Designing a minibinder against a Rap1a immunity protein domain

The target was a Rap1a immunity protein domain-containing protein from Comamonadaceae.

Target sequence: MKHPPTLTHLFKTTAWLLATTLCTAHAMSLRELQALSQSEPQGENYANYYLAGVMEGAMEAHLKDARHGARPTLCLSGRAPPPTMARRLLDAELQRHPDVYEADMPVQLVLTNALAASYPCK

Starting binder sequence: RRLLREFFRRFLFYVQLARRTGSKDAFRIAYGYWRALRFMAKENGGDPRLFRLAEKAFEELLRFQ

Predicted complex (target, then binder):
């Protein structure tokens, strides 16, 4: 059995290239999400819709993988969480692991982990 | 204020990244910005031309993955 080819961090080389192009298009971080809620009259709504969208995107990506035969990583038992669950899942994950997530970490990472924790497969 | 334009710019960037690389992280990020943009448009803040372009980009993202 040969070594896996392995750059699970293929993103590192892409991030390096993006850094050389100057303007960074950062994913929404935990810090930015909180700042959005505090700095705009509708900021909490923008944040909540962003979270709902990330959750939907995670579920859509999972369903596509399953259609192509991939082993499931989320087991929803036939019911998608409602859009308002995205905020609760994020908050629960941060509470569960207070020492794991730094403020600069991307929201989509935290929410993806929260989904896996809340909807595990046996 | 100019938040709509920033989210639009980030959305298009992550659509392209997801299509070029197949990155699921980029796909999830793009999906997130799309939902936020749709809400902003309902508040009468959207330029119809920009949202038509964004809608096309989102449809292409869904076809590729």
């Amino acid at each position: 059995m040969k070594h896996p080819p392995t750059l699970t961090h293929l993103f590192k080389t892409t991030a390096w290239l993006l850094a050389t192009t100057l303007c960074t298009a950062h994913a929404m971080s935990l810090r930015e999400l909180q700042a959005l809620s505090q700095s705009e009259p509708q900021g909490e709504n923008y944040a909540n819709y962003y979270l709902a969208g990330v959750m939907e995107g995670a579920m859509e990506a999972h369903l596509k993988d399953a259609r192509h035969g991939a082993r499931p990583t989320l087991c929803l038992s036939g019911r998608a969480p409602p859009p308002t669950m995205a905020r609760r899942l994020l908050d629960a994950e941060l509470q569960r692991h207070p020492d794991v997530y730094e403020a600069d970490m991307p929201v989509q990472l935290v929410l993806t982990n929260a989904l896996a924790a809340s909807y595990p497969c046996k | 204020r100019r938040l709509l334009r920033e989210f639009f710019r980030r959305f298009l960037f992550y659509v392209q990244l997801a299509r070029r690389t197949g990155s699921k992280d980029a796909f999830r990020i793009a999906y997130g910005y799309w939902r936020a943009l749709r809400f902003m448009a309902k508040e009468n803040g959207g330029d119809p031309r920009l949202f038509r372009l964004a809608e096309k980009a989102f449809e292409e993202l869904l076809r590729f993955q």

All structures and binding effects described here were predicted by computation, and none was measured.

The first variant carried D25->N, A36->E and F64->L. In the starting binder, which served as the baseline, A36 rested against target Y50, while D25 and F64 grazed target Q108 and K64, respectively. The modelled interface deteriorated sharply, and the binder could not be placed reliably. A glutamate crowded against the target's tyrosines was a plausible cause, though the mutations were not separated.

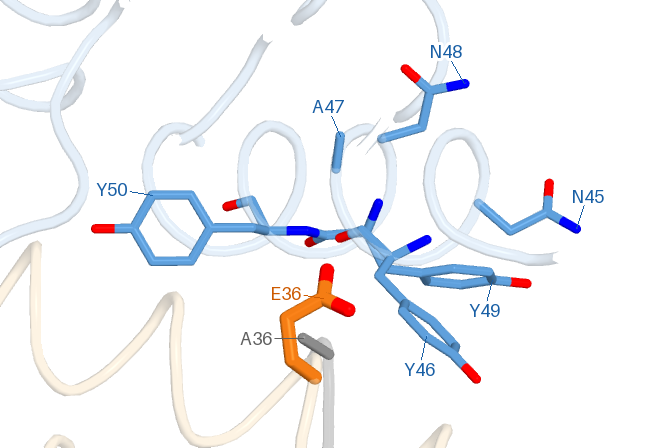
A36->E overlaid on the baseline pose near target Y46, Y49 and Y50, with the old side chain gray, the new one orange and target residues blue. Dashes in these pictures mark polar contacts in a single prediction; the text follows the consensus of the predictions, so the two can differ.

The next variant combined I29->T and Y31->T in the binder's second helix, where I29 touched target Q108 and Y31 covered target G53, E56 and G57. The modelled interface was essentially unchanged. Binder T29 met target A27, T31 hydrogen-bonded to the target backbone at G53, and binder R28 gained hydrogen bonds to target Q108 and T112. These polar contacts may have offset the lost bulk.

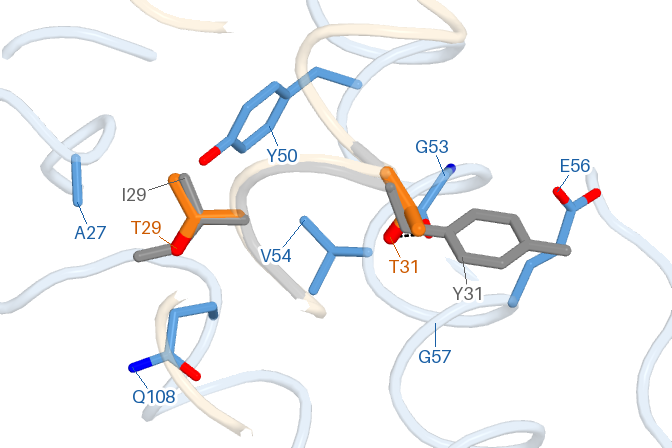
Y31->T and I29->T beside target A27, G53, G57 and Q108.

F13->V, F27->R and G32->F were tried together. Binder F13 had no persistent partner, F27 lay over target G57, E60 and A61, and G32 lightly faced target Y49, Y50, G53 and V54. A severe deterioration of the modelled interface followed, leaving no dependable binding geometry. A ring in place of glycine probably held the helices apart, and losing F27 may have compounded the damage.

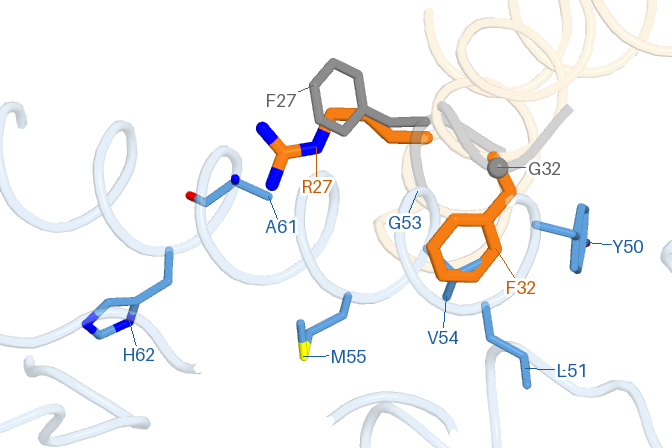
G32->F and F27->R overlaid on the baseline pose near target Y50, G53, V54 and A61.

D25->H and Y31->N replaced the binder aspartate near target Q108 and the tyrosine over target G53, E56 and G57. The modelled interface held steady. Binder H25 hydrogen-bonded to target Q108, and N31 to the target backbone at G53. Glycine leaves a helix backbone exposed, which may explain why a short polar residue could again stand in for the ring.

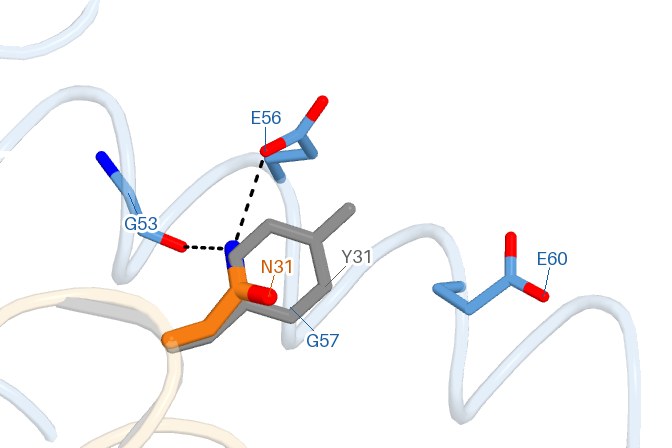
Y31->N against target G53, E56 and G57.

Y14->M came with Q65->A. Y14, in the binder's first helix, touched target H26 and A27 and hydrogen-bonded to the latter's backbone; the terminal Q65 leaned on target K64. The modelled interface showed little change. Binder M14 reached target C23 and H26, A65 still met target K64, and binder F13, L17 and I29 found new contacts along the same target loop as H26. That loop apparently accommodated more than one arrangement.

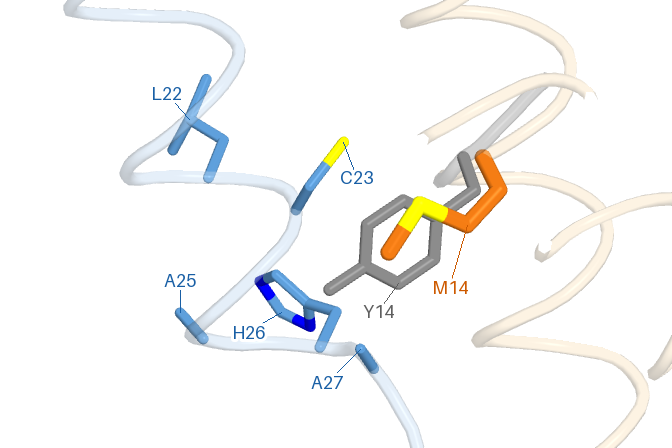
Y14->M near target C23, H26 and A27.

Another variant introduced R35->V, F39->I and Q65->I. Binder R35 touched target Y49 and G53 and formed a salt bridge with E56, F39 nestled among target Q42, N45, Y46 and Y49, and Q65 met target K64. The modelled interface remained comparable. Binder V35 lost the salt bridge, but V35 and I39 kept contact with the target tyrosines, and binder N44 and the L62 backbone gained hydrogen bonds to target Y46 and K64, respectively. Retained nonpolar contact and these new bonds may have compensated.

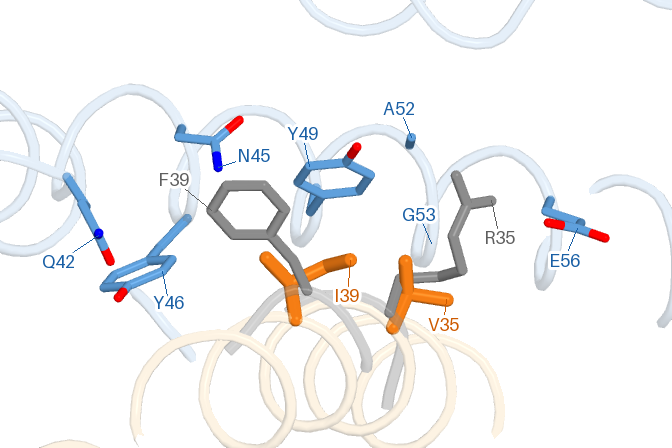
F39->I and R35->V beside target Y46, Y49, G53 and E56.

Y14->H and L17->K altered the binder's first helix, where Y14 engaged target H26 and A27 and L17 had no lasting target contact. The modelled interface improved, and this variant became the baseline. Binder H14 touched target A25, while K17 remained unengaged. The contacts did not explain the gain, and neither mutation could be credited alone.

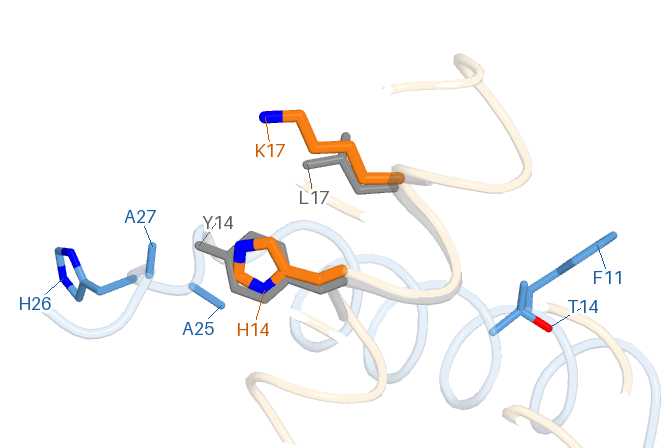
Y14->H and L17->K near target A25, H26 and A27.

D25->A, R28->A and E43->S shortened side chains on the second helix. Binder D25 grazed target Q108, R28 touched target A58, and E43 met target Q42 and Y46, hydrogen-bonding to the latter. The modelled interface improved, and all three mutations passed into the baseline. Binder A28 sat against target G57 and A58, while A25 and S43 only brushed target Q108 and Q42, respectively. Smaller, uncharged side chains may have let the helices meet with less cost in burying charge.

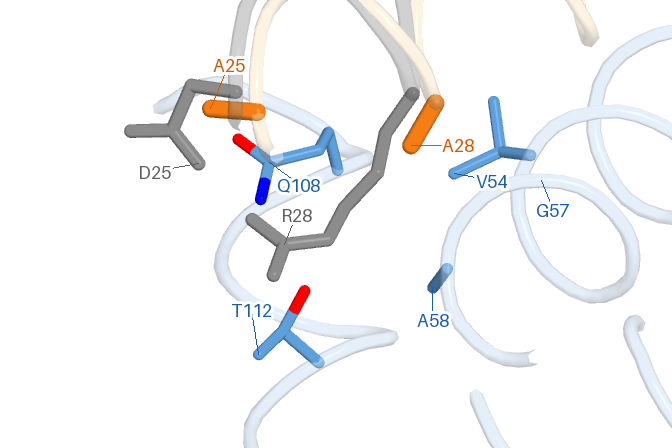
R28->A and D25->A facing target G57, A58 and Q108.

R10->L, Y31->I and R35->Y each changed a partner of a target glutamate. Binder R10 touched target A25 and formed a salt bridge with E32, while Y31 hydrogen-bonded to target E56 and R35 paired with its charge. The modelled interface deteriorated greatly. Binder L10 made no stable contact, I31 kept only target G53 and G57, and Y35 offered E56 a hydrogen bond in place of the salt bridge. Binder Y33 also lost its hydrogen bond to the target backbone at M28. The combined polar losses probably outweighed the gains.

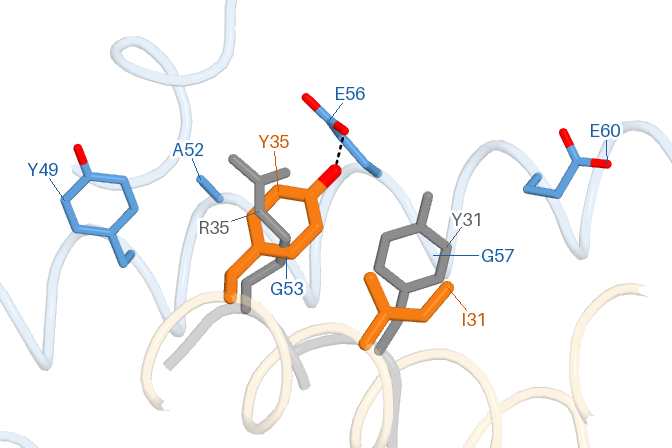
R35->Y and Y31->I beside target Y49, G53, E56 and G57.

The following variant bore L3->T, Y31->E and Y33->K. Binder L3 touched target L36, E40 and Y46, and Y31 bonded to target E56. Binder Y33 lay against target M28 and Y50 and hydrogen-bonded to the backbone of H26 and M28. The modelled interface deteriorated drastically, with no credible placement. Likely liabilities included an acid facing target E56 and a lysine where a ring had supplied both nonpolar surface and hydrogen bonds.

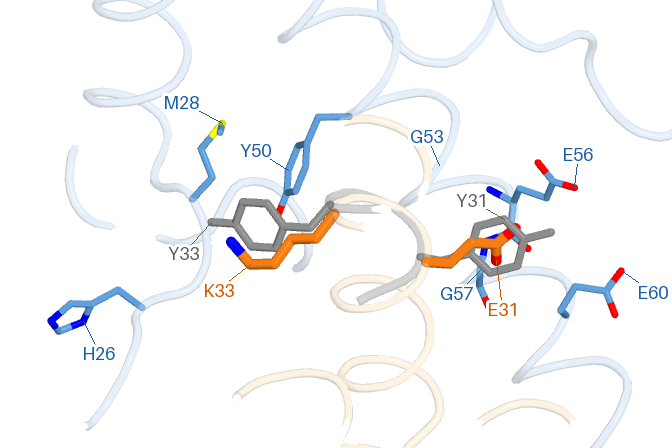
Y33->K and Y31->E overlaid on the baseline pose near target H26, M28, Y50 and E56.

R10->L and R35->Y were then tested as a pair, replacing the binder's salt-bridge partners for target E32 and E56. The modelled interface deteriorated. Binder L10 only skimmed target A25 and H26, and Y35 lay along target Y49, A52, G53 and E56, with neither salt bridge surviving. The decline was smaller than when Y31->I was included, suggesting that isoleucine, which cannot hydrogen-bond through its side chain, had added harm in that setting.

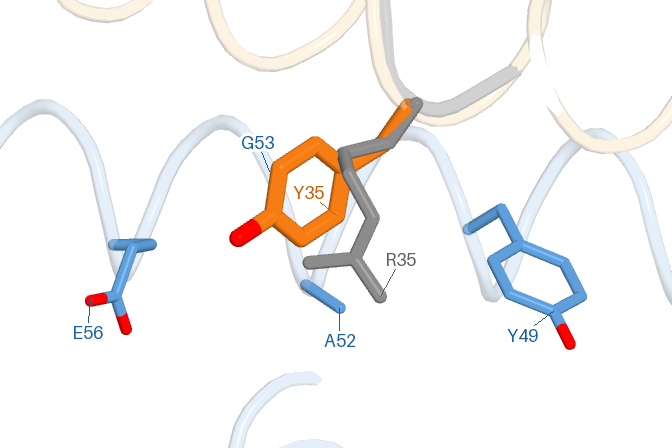
R35->Y against target Y49, A52, G53 and E56.

R35->D, F39->Y and M40->P changed the binder arginine paired with target E56, the phenylalanine among target Q42, N45, Y46 and Y49, and the methionine on target Y46. The modelled interface suffered a large deterioration, and the binder's position became uncertain. Aspartate could have repelled target E56, and proline could have distorted the binder's helix.

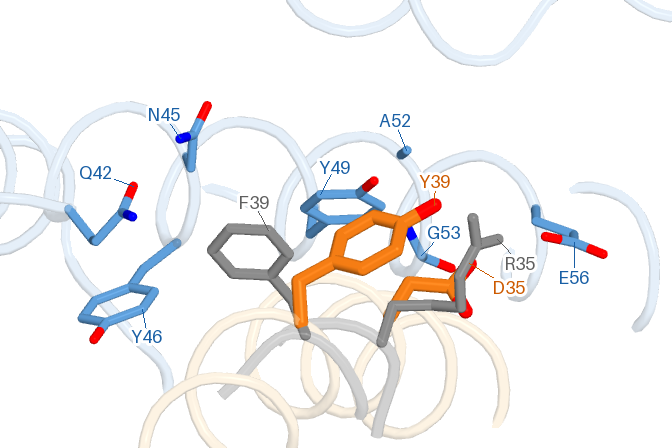
R35->D and F39->Y overlaid on the baseline pose near target Y46, Y49 and E56.

Next came F7->M, Y33->A and A36->D. Binder F7 touched target M28 and L36, Y33 engaged target H26, M28 and Y50, and A36 sat lightly against target Y46, Y49 and Y50. The modelled interface deteriorated severely, and no trustworthy complex emerged. Both rings beside target M28 were gone, and, as with A36->E, an acid probably faced aromatic surface with no countercharge.

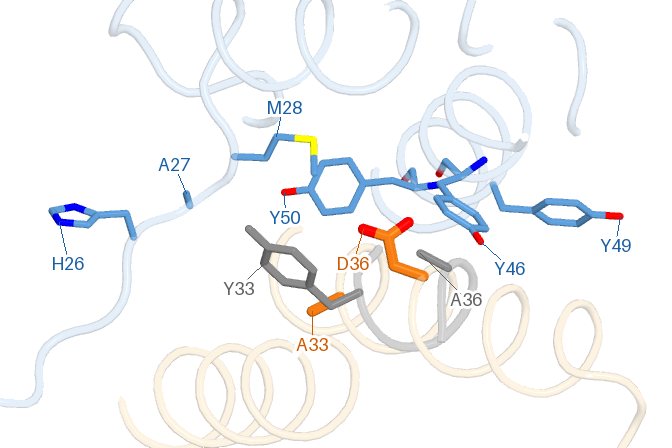
Y33->A and A36->D overlaid on the baseline pose near target M28, Y46, Y49 and Y50.

R10->L was paired with Q65->Y, replacing the binder residues that met target A25 and E32 and target K64, respectively. The modelled interface deteriorated. Binder L10 kept target A25 but not the salt bridge, Y65 touched target A61 and K64, and binder Y33 lost its hydrogen bond to target H26. Since position 65 had tolerated alanine and isoleucine, the missing arginine was the likelier cause.

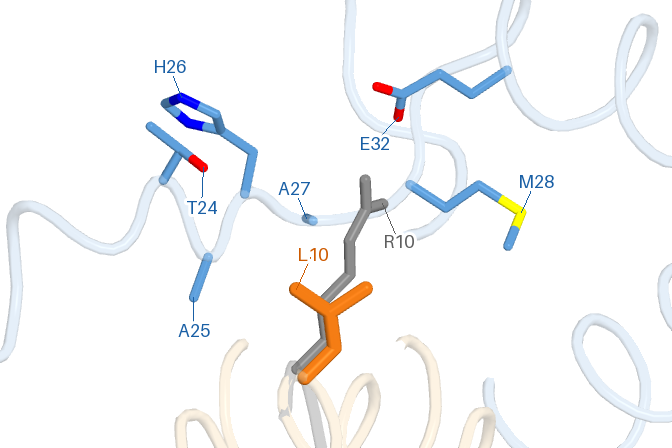
R10->L near target A25, H26 and E32.

A further variant contained F7->I, F13->R and M40->F. Binder F7 lay against target M28 and L36, F13 against target T24 and A25, and M40 against target Y46. A steep deterioration of the modelled interface left the binding mode unresolved. Altered shapes in the nonpolar core and a charge against the target loop could each have contributed.

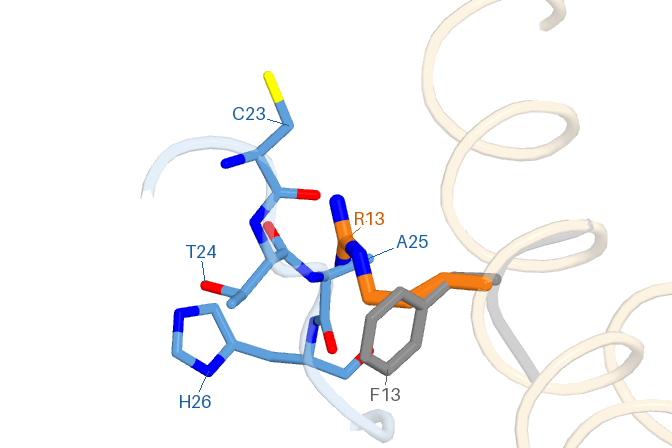
F13->R overlaid on the baseline pose near target T24, A25 and H26.

A25->D, F27->Y and A28->V changed the start of the second helix. Binder A25 brushed target Q108, F27 covered target G57, E60 and A61, and A28 met target G57 and A58. The modelled interface deteriorated. Binder D25 and Y27 kept their predecessors' partners, whereas V28 lost target G57 and reached V54 and Q108. The branched valine may have fitted less closely, although the restored charge or added hydroxyl could also have mattered.

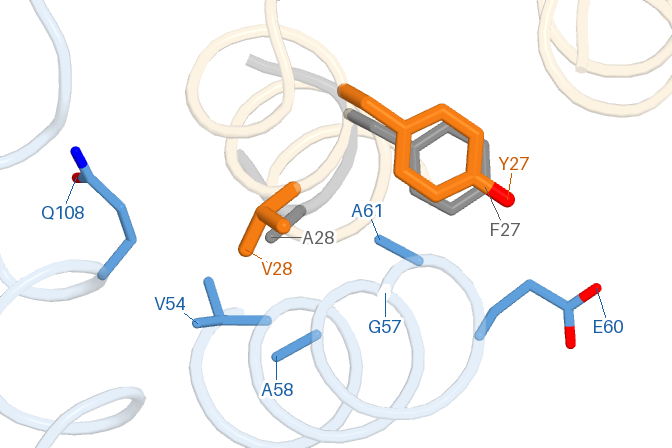
A28->V and F27->Y beside target V54, G57, A58 and A61.

F7->L, A28->K and Q65->M replaced the binder's ring on target M28 and L36, its alanine on target G57 and A58, and its glutamine on target K64. The modelled interface deteriorated sharply, yielding no reliable arrangement. Every replacement of F7 had now accompanied such a result, though never alone. Lysine may also have been awkward at position 28, but the starting arginine showed that a long cation could fit there.

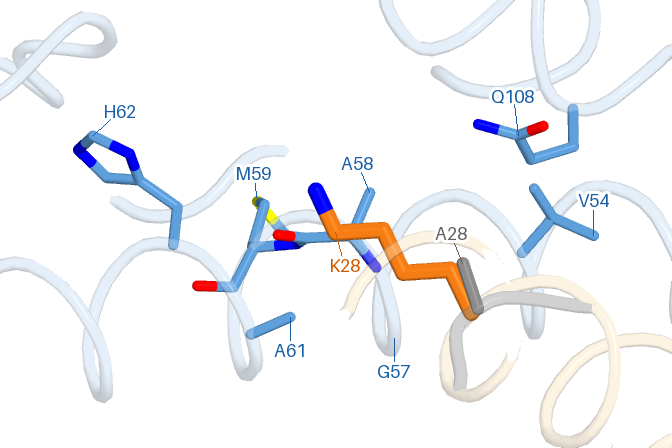
A28->K overlaid on the baseline pose near target V54, G57 and A58.

R10->Q, H14->V and M40->L altered the binder's partners for target A25 and E32, for H26 and for Y46, respectively. The modelled interface deteriorated greatly. Binder Q10 moved to target H26 without a salt bridge, V14 scarcely reached H26, and L40 kept target Y46. Binder F13 and Y33 also lost contact with target A25 and M28, respectively, suggesting a wider loosening along that loop.

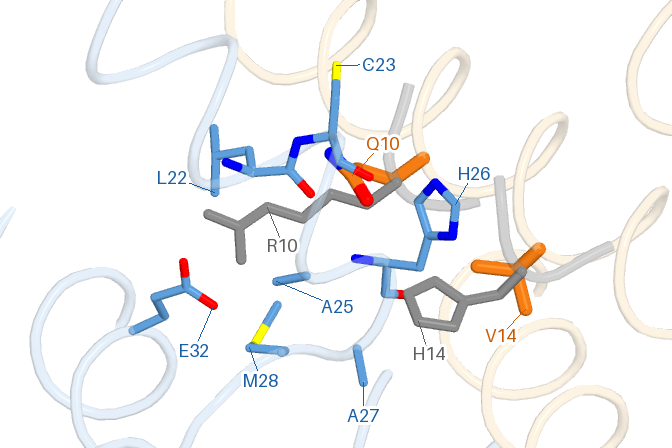
R10->Q and H14->V near target A25, H26, M28 and E32.

R1->F, L3->V and I29->K were introduced together. Binder R1 formed a salt bridge with target E40, L3 touched target L36, E40 and Y46, and I29 met target A27 and Q108. The modelled interface deteriorated heavily, and the binder had no well-defined position. A lost ion pair, a shorter nonpolar side chain and a partly buried lysine were all possible causes.

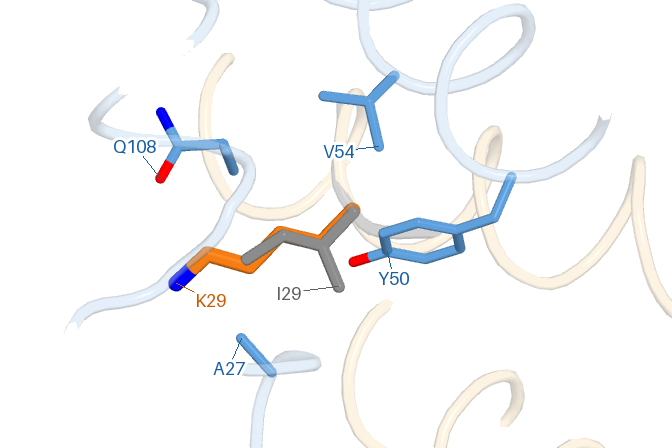
I29->K overlaid on the baseline pose near target A27, Y50, V54 and Q108.

The best design overall carried Y14->H, L17->K, D25->A, R28->A and E43->S. Its modelled interface was greatly improved over the start and was predicted with confidence.

Final binder sequence: RRLLREFFRRFLFHVQKARRTGSKAAFAIAYGYWRALRFMAKSNGGDPRLFRLAEKAFEELLRFQ

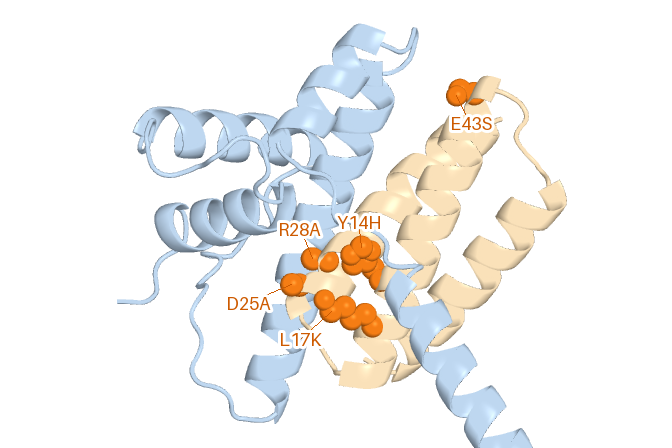
The final complex, with the target pale blue, the binder pale orange and side chains that differ from the start as orange spheres.

Although no mutation was tested alone on a baseline, the predictions favored a nonpolar core of binder L3, F7, Y33, F39 and M40 against target M28, L36, Y46, Y49 and Y50. The rings of F7 and Y33 appeared especially worth keeping, the latter also bonding to the target backbone, while position 39 tolerated isoleucine. Along the target helix bearing G53, G57 and A58, they favored small binder residues at 28, 32 and 36, flanked by F27 and a hydrogen-bonding side chain at 31. Histidine at 14, lysine at 17, alanine at 25 and serine at 43 belonged to the preferred combinations.

Around that core, the predictions favored binder R1, R10, K24 and R35 opposite target E40, E32, D65 and E56, respectively. The case for R10 was strongest, whereas R35 could give way to valine in one combination. They disfavored acids at binder 31, 35 and 36, bulk at 32, lysine at 28, 29 or 33, and proline within the second helix.